Scientist: The target is a BIG2 domain-containing protein from Dellaglioa algida: MDQTLHPAKPNPTSVKLSASTISVGAGATDSSVTFSVEPAGTNQECKVTVKDASIATVIISGNKLSVKGVKVEGGTTTAEVASIYNEKIKSTVTITVNKTENK

The starting antibody Fv, numbered sequentially along its heavy (HC) and light (LC) chains, is: VH: EVQLVESGGGLVQPGGSLRLSCAASGFILYYRIIHWVRQAPGKGLEWVASINPKKGSTSYADSVKGRFTISADTSKNTAYLQMNSLRAEDTAVYYCAREFANSVVEGGTDGSLDYWGQGTLVTVSS VL: DIQMTQSPSSLSASVGDRVTITCRASQSIGDFLAWYQQKPGKAPKLLIYSADFLQSGVPSRFSGSRSGTDFTLTISSLQPEDFATYYCQQAYSSSLSVTFGQGTKVEIK

Folding the sequences together gives this model.
Amino acid sequence: MDQTLHPAKPNPTSVKLSASTISVGAGATDSSVTFSVEPAGTNQECKVTVKDASIATVIISGNKLSVKGVKVEGGTTTAEVASIYNEKIKSTVTITVNKTENK
Amino acid sequence: EVQLVESGGGLVQPGGSLRLSCAASGFILYYRIIHWVRQAPGKGLEWVASINPKKGSTSYADSVKGRFTISADTSKNTAYLQMNSLRAEDTAVYYCAREFANSVVEGGTDGSLDYWGQGTLVTVSS
Amino acid sequence: DIQMTQSPSSLSASVGDRVTITCRASQSIGDFLAWYQQKPGKAPKLLIYSADFLQSGVPSRFSGSRSGTDFTLTISSLQPEDFATYYCQQAYSSSLSVTFGQGTKVEIK
């Protein structure tokens, strides 16, 4: 019988990104941008929401954003990384998808 | 450490009822979607039900609609599967699993299941 | 009503072999497909999510790919610990529902 409950942690006060922009080729994946949830010891889980998934898709992997360029013609969209515990605690990254060279 | 521990399985007669529990630790259940997935002996995985505690929404496989009810008690960090009108084909190991709190694309979420409990056996036998 | 057709149902291979397992969705699911490994008597373990992203702690010999509605799990060099049953899962959770393929049992020769 599990009698242990998860101890309450305070909610974070900020989410920070290692960069505010990402450039990725159409059909390629970029995983170079990291995020941190501050301060340490607070609830750490986040989710990411992409404004226009026809341009790019984004997944959280550990503390990294993995971004796939979708639109062959290229384009620009944004994504927000937000605490699942308080959606007001978030940061935004601008994603530029570069047009596929050679048709 | 994230853990999910199922309990409440056992032997029951056809037409009977059981309530399964999924005790969660290492995360706050309110913020995560929980699924029940079952596996009959020698068979593959079958999705049964899911709950989003924050939104209060639920979903069920057609095979269990009207008979099973998924719920959550966030004060106990525990999800439940109430199983009524049990049939022989409900015999299975029942797992609870946590949905990945990953990306949202317009109209949906990533329904991958990143943590699973060890399962609890339900046997429906006359 | 998304059906996942997984093939083969079973296969035998030697240590070191390249193994591929395929899964076909009955309609477009984008990249929303997961792969699981299950050993006898144990719960499934997530290997791959979003078609080709490796879950933390999963060896790099595992990889996934997509071509349209066809998805592939590849083990580049089969190891003795890879003897297991593998499942694909349609992971687009627009209504909180998901579906699994029927599984592929991988046996070591």
């Amino acid at each position: 019988m599990d009698q242990t409950l998860h101890p309450a942690k305070p909610n974070p006060t900020s989410v920070k990104l290692s960069a505010s922009t990402i450039s990725v080729g159409a059909g390629a994946t970029d995983s170079s941008v990291t995020f941190s949830v501050e301060p340490a010891g607070t609830n750490q889980e986040c989710k990411v929401t992409v404004k226009d998934a026809s341009i790019a898709t984004v997944i959280i992997s550990g503390n990294k954003l993995s971004v796939k360029g979708v639109k062959v013609e290229g384009g620009t969209t944004t994504a927000e990384v937000a605490s699942i515990y308080n959606e007001k605690i978030k940061s935004t990254v601008t994603i530029t998808v570069n047009k596929t060279e050679n048709k | 450490e994230v853990q999910l521990v199922e309990s409440g399985g056992g032997l029951v007669q056809p037409g009977g009822s059981l309530r399964l529990s999924c005790a969660a630790s290492g995360f706050i259940l309110y913020y995560r979607i929980i699924h029940w997935v079952r596996q009959a002996p020698g068979k593959g995985l079958e999705w049964v039900a899911s709950i989003n505690p924050k939104k209060g929404s639920t979903s069920y496989a057609d095979s269990v609609k009207g008979r099973f009810t998924i719920s959550a008690d966030t004060s106990k960090n525990t999800a439940y599967l109430q199983m009524n009108s049990l049939r022989a084909e409900d015999t299975a190991v029942y797992y609870c699993a946590r949905e990945f709190a990953n990306s949202v694309v317009e109209g949906g979420t990533d329904g991958s299941l990143d943590y699973w409990g060890q399962g609890t056996l339900v046997t429906v036998s006359s | 009503d998304i059906q996942m057709t997984q093939s083969p149902s079973s296969l035998s291979a030697s240590v070191g072999d390249r193994v591929t397992i395929t899964c076909r969705a009955s309609q477009s699911i984008g990249d929303f497909l997961a792969w699981y490994q299950q050993k006898p008597g144990k719960a499934p373990k997530l290997l791959i999510y979003s078609a080709d992203f490796l879950q933390s702690g999963v060896p790099s010999r595992f990889s996934g790919s997509r071509s349209g509605t066809d998805f592939t799990l590849t083990i580049s060099s089969l190891q003795p610990e890879d003897f297991a049953t593998y499942y694909c899962q349609q992971a687009y959770s627009s209504s909180l529902s998901v579906t699994f393929g029927q599984g592929t049992k991988v046996e070591i020769k």

Colleague: Every structure and binding effect we discuss is a computational prediction, not a measurement.

Scientist: HC Y31 rests against target I84 and Y85, and LC F53 against target I59, S66 and K68. After HC Y31P and LC F53N, is binding more or less avid?

Colleague: Less avid, by prediction, so both are dropped. No reliable pose emerges. Losing two aromatic rings probably costs nonpolar contact, but either change could be responsible.

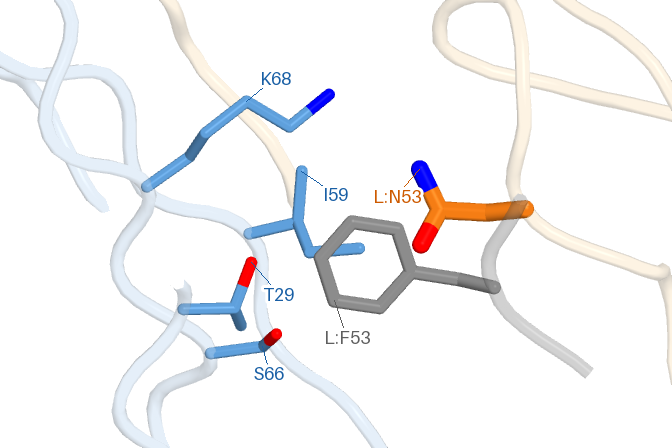
LC F53N near target I59, S66 and K68, with the old side chain gray, the new one orange and target residues blue. Dashes in these pictures mark polar contacts in a single prediction; the description keeps to bonds found in a majority of the models.

Scientist: HC V104, in CDR-H3, touches target K47 and forms a backbone hydrogen bond with target V48. Verdict on HC V104K?

Colleague: Detrimental to predicted binding. The model finds no convincing pose. A long, positive side chain may be unwelcome beside the target's own K47.

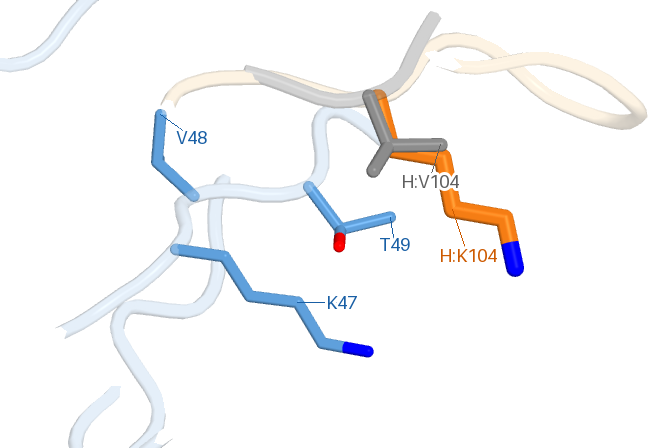
HC V104K beside target K47, V48 and T49.

Scientist: Next, HC Y31R with HC F100M. The tyrosine covers target I84 and Y85, while the phenylalanine only grazes target I60. Worth pursuing?

Colleague: No, it is expected to bind far worse, and its placement is uncertain. Arginine plausibly suits that nonpolar patch poorly, though the methionine may contribute.

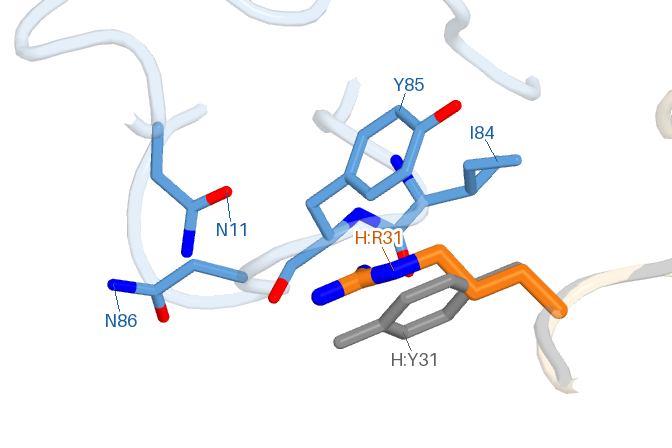
HC Y31R, overlaid on the earlier design's pose, near target I84 and Y85.

Scientist: LC D52, in CDR-L2, makes a salt bridge with target K68. LC D52E: good idea or bad?

Colleague: Neither, really. Predicted binding holds steady, and we keep aspartate. Glutamate makes no lasting target contact, and LC R66 now lies near the like-charged target K68. That salt bridge seems dispensable.

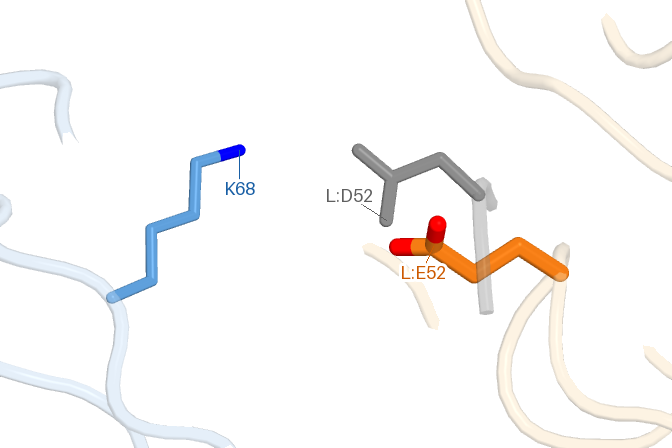
LC D52E and target K68.

Scientist: LC G30, in CDR-L1, has no consistent contact with the target. Does LC G30Y lose affinity?

Colleague: No, it gains predicted affinity and becomes the working design. The tyrosine lies against target A53 and S54, and LC D31 adds a hydrogen bond to target T57, though HC I28 eases off target Y85. Those small loop residues probably leave room for a ring to cover unused surface.

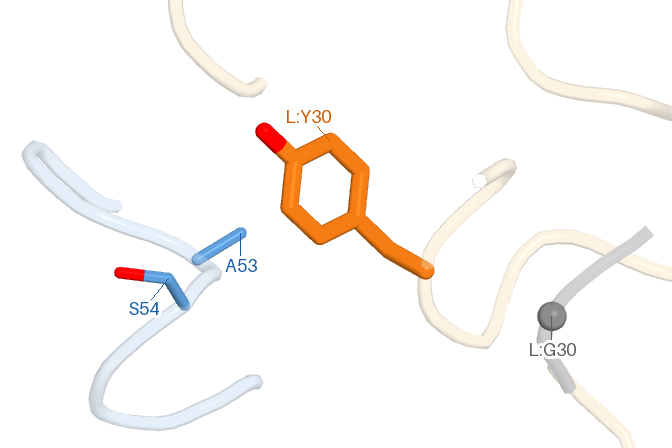
LC G30Y beside target A53 and S54.

Scientist: HC I28 now just brushes target Y85, and LC D52 still pairs with target K68. If HC I28F and LC D52T were the only differences, would binding stay the same?

Colleague: No, it is predicted to decrease. The phenylalanine reaches target L5, H6 and P7, and the threonine hydrogen-bonds to target K68, but LC D31 loses its bond to target T57. The new contacts apparently don't make up for what is disturbed, and I can't separate the two changes.

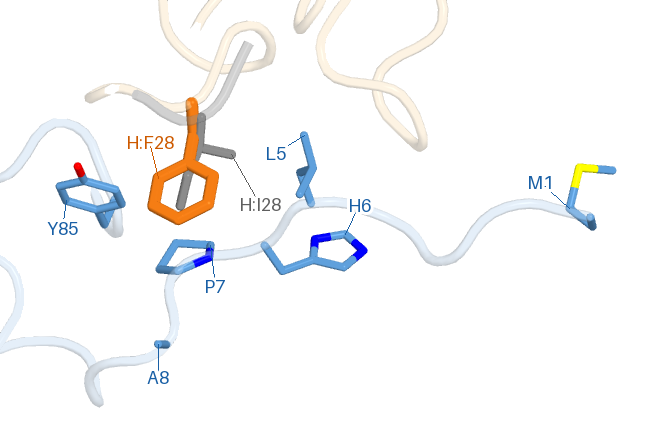
HC I28F near target L5, H6, P7 and Y85.

Scientist: Back to HC Y31, on target I84 and Y85. After HC Y31K alone, is binding more or less avid?

Colleague: Much less avid in the prediction, with no dependable pose. This isolates the position and, like the arginine mutant, suggests that the patch disfavors a flexible, positive side chain.

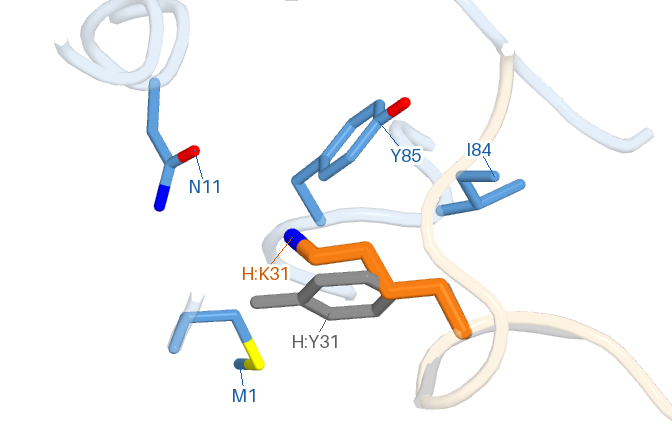
HC Y31K, superimposed on the earlier design's pose, near target I84 and Y85.

Scientist: LC Y30 covers target A53 and S54, while LC D31 hydrogen-bonds to target T57 and forms a salt bridge with target K68. Verdict on LC Y30G plus LC D31N?

Colleague: Strongly detrimental, as computed, and the pose becomes unreliable. Glycine gives up the ring, and asparagine gives up the charge. The starting design docks with that same glycine, so losing the aspartate probably adds to the damage.

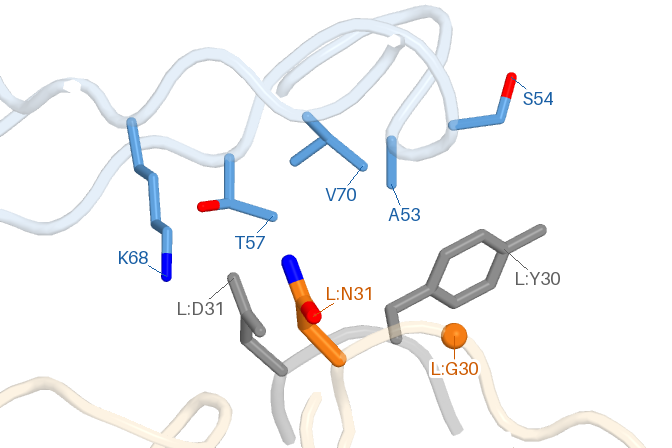
LC Y30G and LC D31N near target A53, S54, T57 and K68.

Scientist: HC A101 lightly touches target C46 and K47. HC V104 sits against target K47 and T49, its backbone bonded to target V48 and V50. Is HC A101P with HC V104G worth pursuing?

Colleague: Yes, it is predicted to bind better, and both enter the working design. Proline keeps the light contact, glycine keeps the backbone bonds, and HC E106 now leans on target K51. Glycine may let the loop settle along the target's strand, while proline may stiffen it. This mutant alone can't divide the credit.

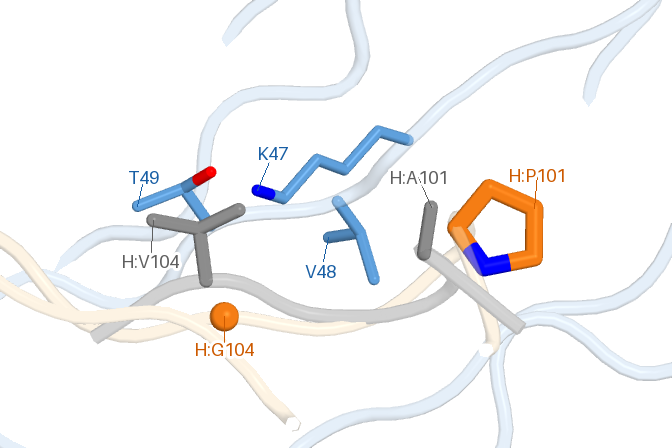
HC A101P and HC V104G beside target K47, V48 and T49.

Scientist: HC N102 pairs its backbone with target V48, and both touches target I60 and hydrogen-bonds to its backbone. HC N102Y: good idea or bad?

Colleague: Neither; modelled binding barely moves, so asparagine stays. Tyrosine retains the backbone pairing and the contact with target I60, but loses the hydrogen bond to it. The larger ring may compensate.

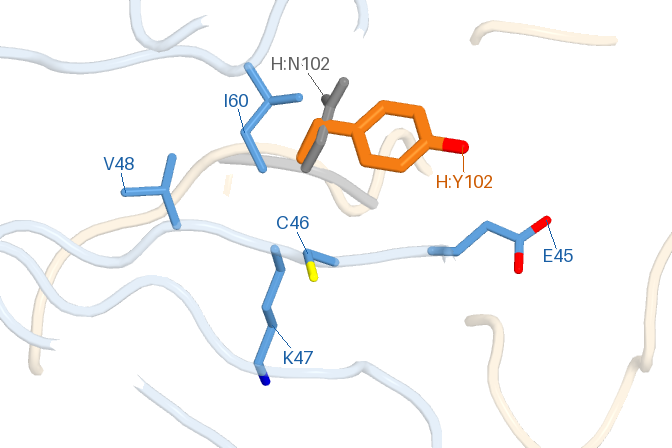
HC N102Y near target V48 and I60.

Scientist: HC Y31 still lies on target I84 and Y85, and LC S50 has a backbone hydrogen bond to target K68. Do HC Y31V and LC S50E lose affinity?

Colleague: No, predicted affinity is preserved, and neither is adopted. Valine contacts the same pair, while glutamate keeps the bond and reaches target I59. HC K54 gains a bond to the backbone of target Y85 and LC F32 meets target A53, but LC F53 leaves target S66. Nonpolar character may matter more than a ring at HC 31, unless these gains mask a cost.

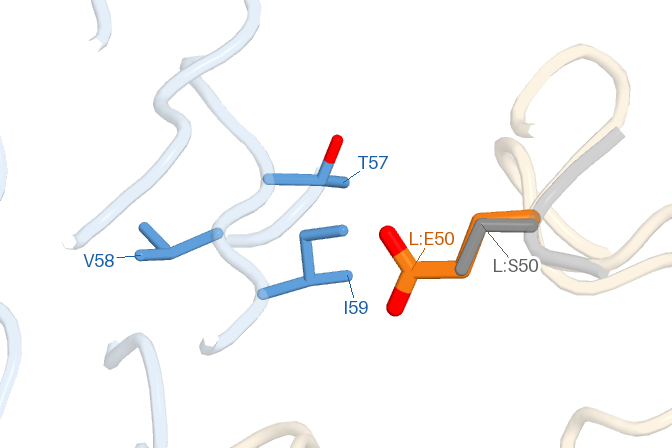
LC S50E near target T57, V58 and I59.

Scientist: HC G104 holds target V48 and V50 through its backbone. If HC G104V were the only difference, would binding stay the same?

Colleague: No, it is expected to decrease. Valine keeps those bonds and touches target T49, but HC V105 loses contact with target V50. With HC P101 unchanged, this shows that glycine itself helps, perhaps because a branched side chain hinders its neighbor's fit.

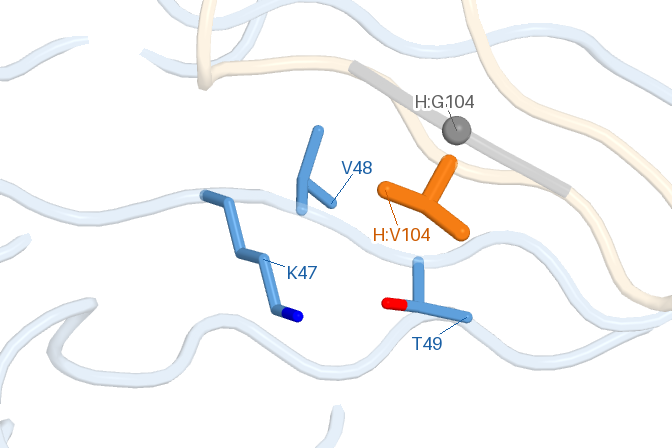
HC G104V beside target K47, V48 and T49.

Scientist: HC R32 only skims target I84 here, and HC V105 nestles against target V50 and A53. After HC R32S and HC V105R, is binding more or less avid?

Colleague: Far less avid, the model says. Neither new residue holds a target contact, and HC E106 comes off target K51, although LC F32 gains target A53. I suspect arginine fits badly in valine's nonpolar spot near that lysine. But HC R32 pairs with target E45 in the starting design, so its removal could matter too.

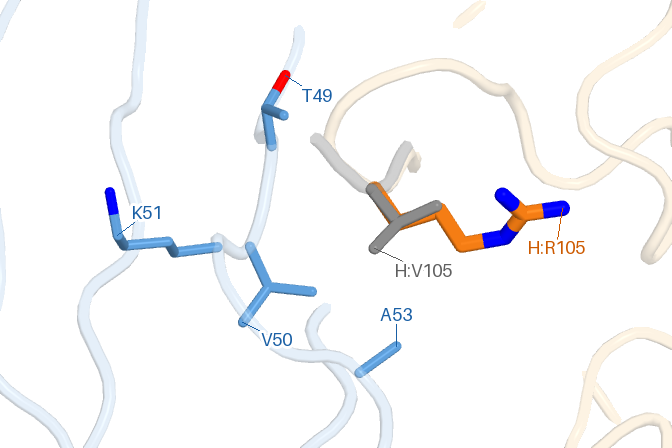
HC V105R near target V50, K51 and A53.

Scientist: HC I28 makes only glancing contact with target Y85, and LC D52 has its salt bridge to target K68. Verdict on HC I28P with LC D52W?

Colleague: Highly beneficial for predicted binding, and this becomes the working design. Proline still only grazes target Y85, while tryptophan lies against target K68 and LC F32 meets target A53. Both salt bridges to that lysine disappear, along with the LC S50 bond to it and the LC F53 contact with target S66. A broad ring against lysine's long side chain may be worth more than exposed charge pairs. Proline could also help by shaping CDR-H1, so neither gets sole credit.

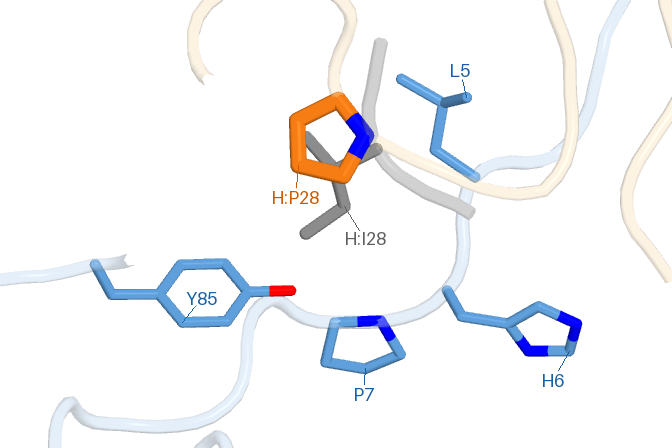
HC I28P near target L5, H6, P7 and Y85.

Scientist: HC G104 has its backbone bonds to target V48 and V50, and LC S50 now sits loosely by target T57 and I59. Is HC G104Q with LC S50Y worth pursuing?

Colleague: No, it is computed to bind far worse, and the pose shifts. Tyrosine bonds to target T57 and contacts target I59, with a few gains elsewhere. However, HC Q104 and HC E106 lose the backbone pairing, and LC Y30 leaves target A53 and S54. Crowding at HC 104 would fit the lysine and valine results, though the new tyrosine may also displace the binder.

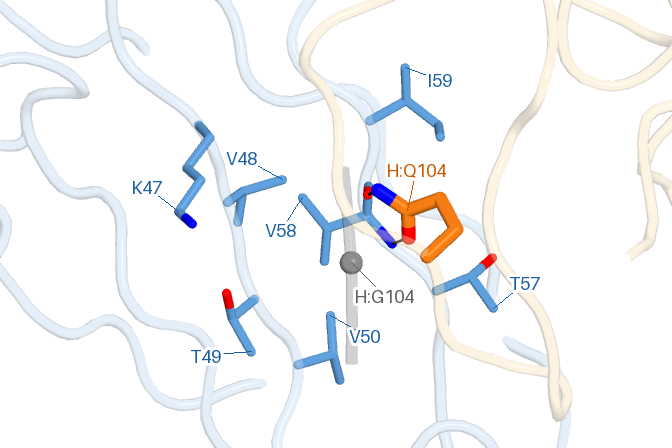
HC G104Q near target V48, T49 and V50.

Scientist: Which design comes out best overall?

Colleague: The one carrying HC I28P, A101P and V104G with LC G30Y and D52W. It has a confidently modelled interface and far better predicted binding than the start. Its sequence is: VH: EVQLVESGGGLVQPGGSLRLSCAASGFPLYYRIIHWVRQAPGKGLEWVASINPKKGSTSYADSVKGRFTISADTSKNTAYLQMNSLRAEDTAVYYCAREFPNSGVEGGTDGSLDYWGQGTLVTVSS VL: DIQMTQSPSSLSASVGDRVTITCRASQSIYDFLAWYQQKPGKAPKLLIYSAWFLQSGVPSRFSGSRSGTDFTLTISSLQPEDFATYYCQQAYSSSLSVTFGQGTKVEIK

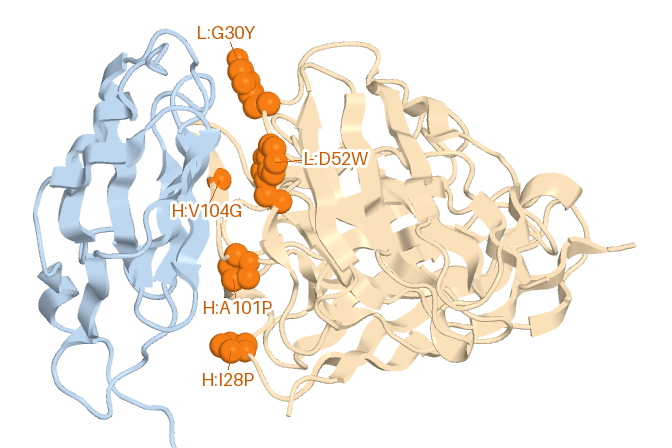
The whole final complex, with the target pale blue, the binder pale orange and side chains that differ from the start as orange spheres.

Scientist: So what does this target want from a binder?

Colleague: The predictions favor a CDR-H3 whose backbone pairs with target V48 and V50, through HC N102, G104 and E106. Glycine is preferred at HC 104, beside a nonpolar HC V105 on target A53, while HC 102 accepts asparagine or tyrosine. HC 31 favors tyrosine, or possibly valine, against target I84 and Y85, with HC R32 pairing with target E45.

On the light chain, they favor aromatic rings: LC Y30 on target A53 and S54, LC Y49 and F53 on target I59, and LC W52 on target K68, though the tryptophan's benefit is seen only together with HC P28. LC D31, bonded to target T57, looks worth keeping. They argue against positive charge at HC 31 and probably HC 105, against bulk at HC 104, and against trading the backbone pairing for extra side-chain contacts.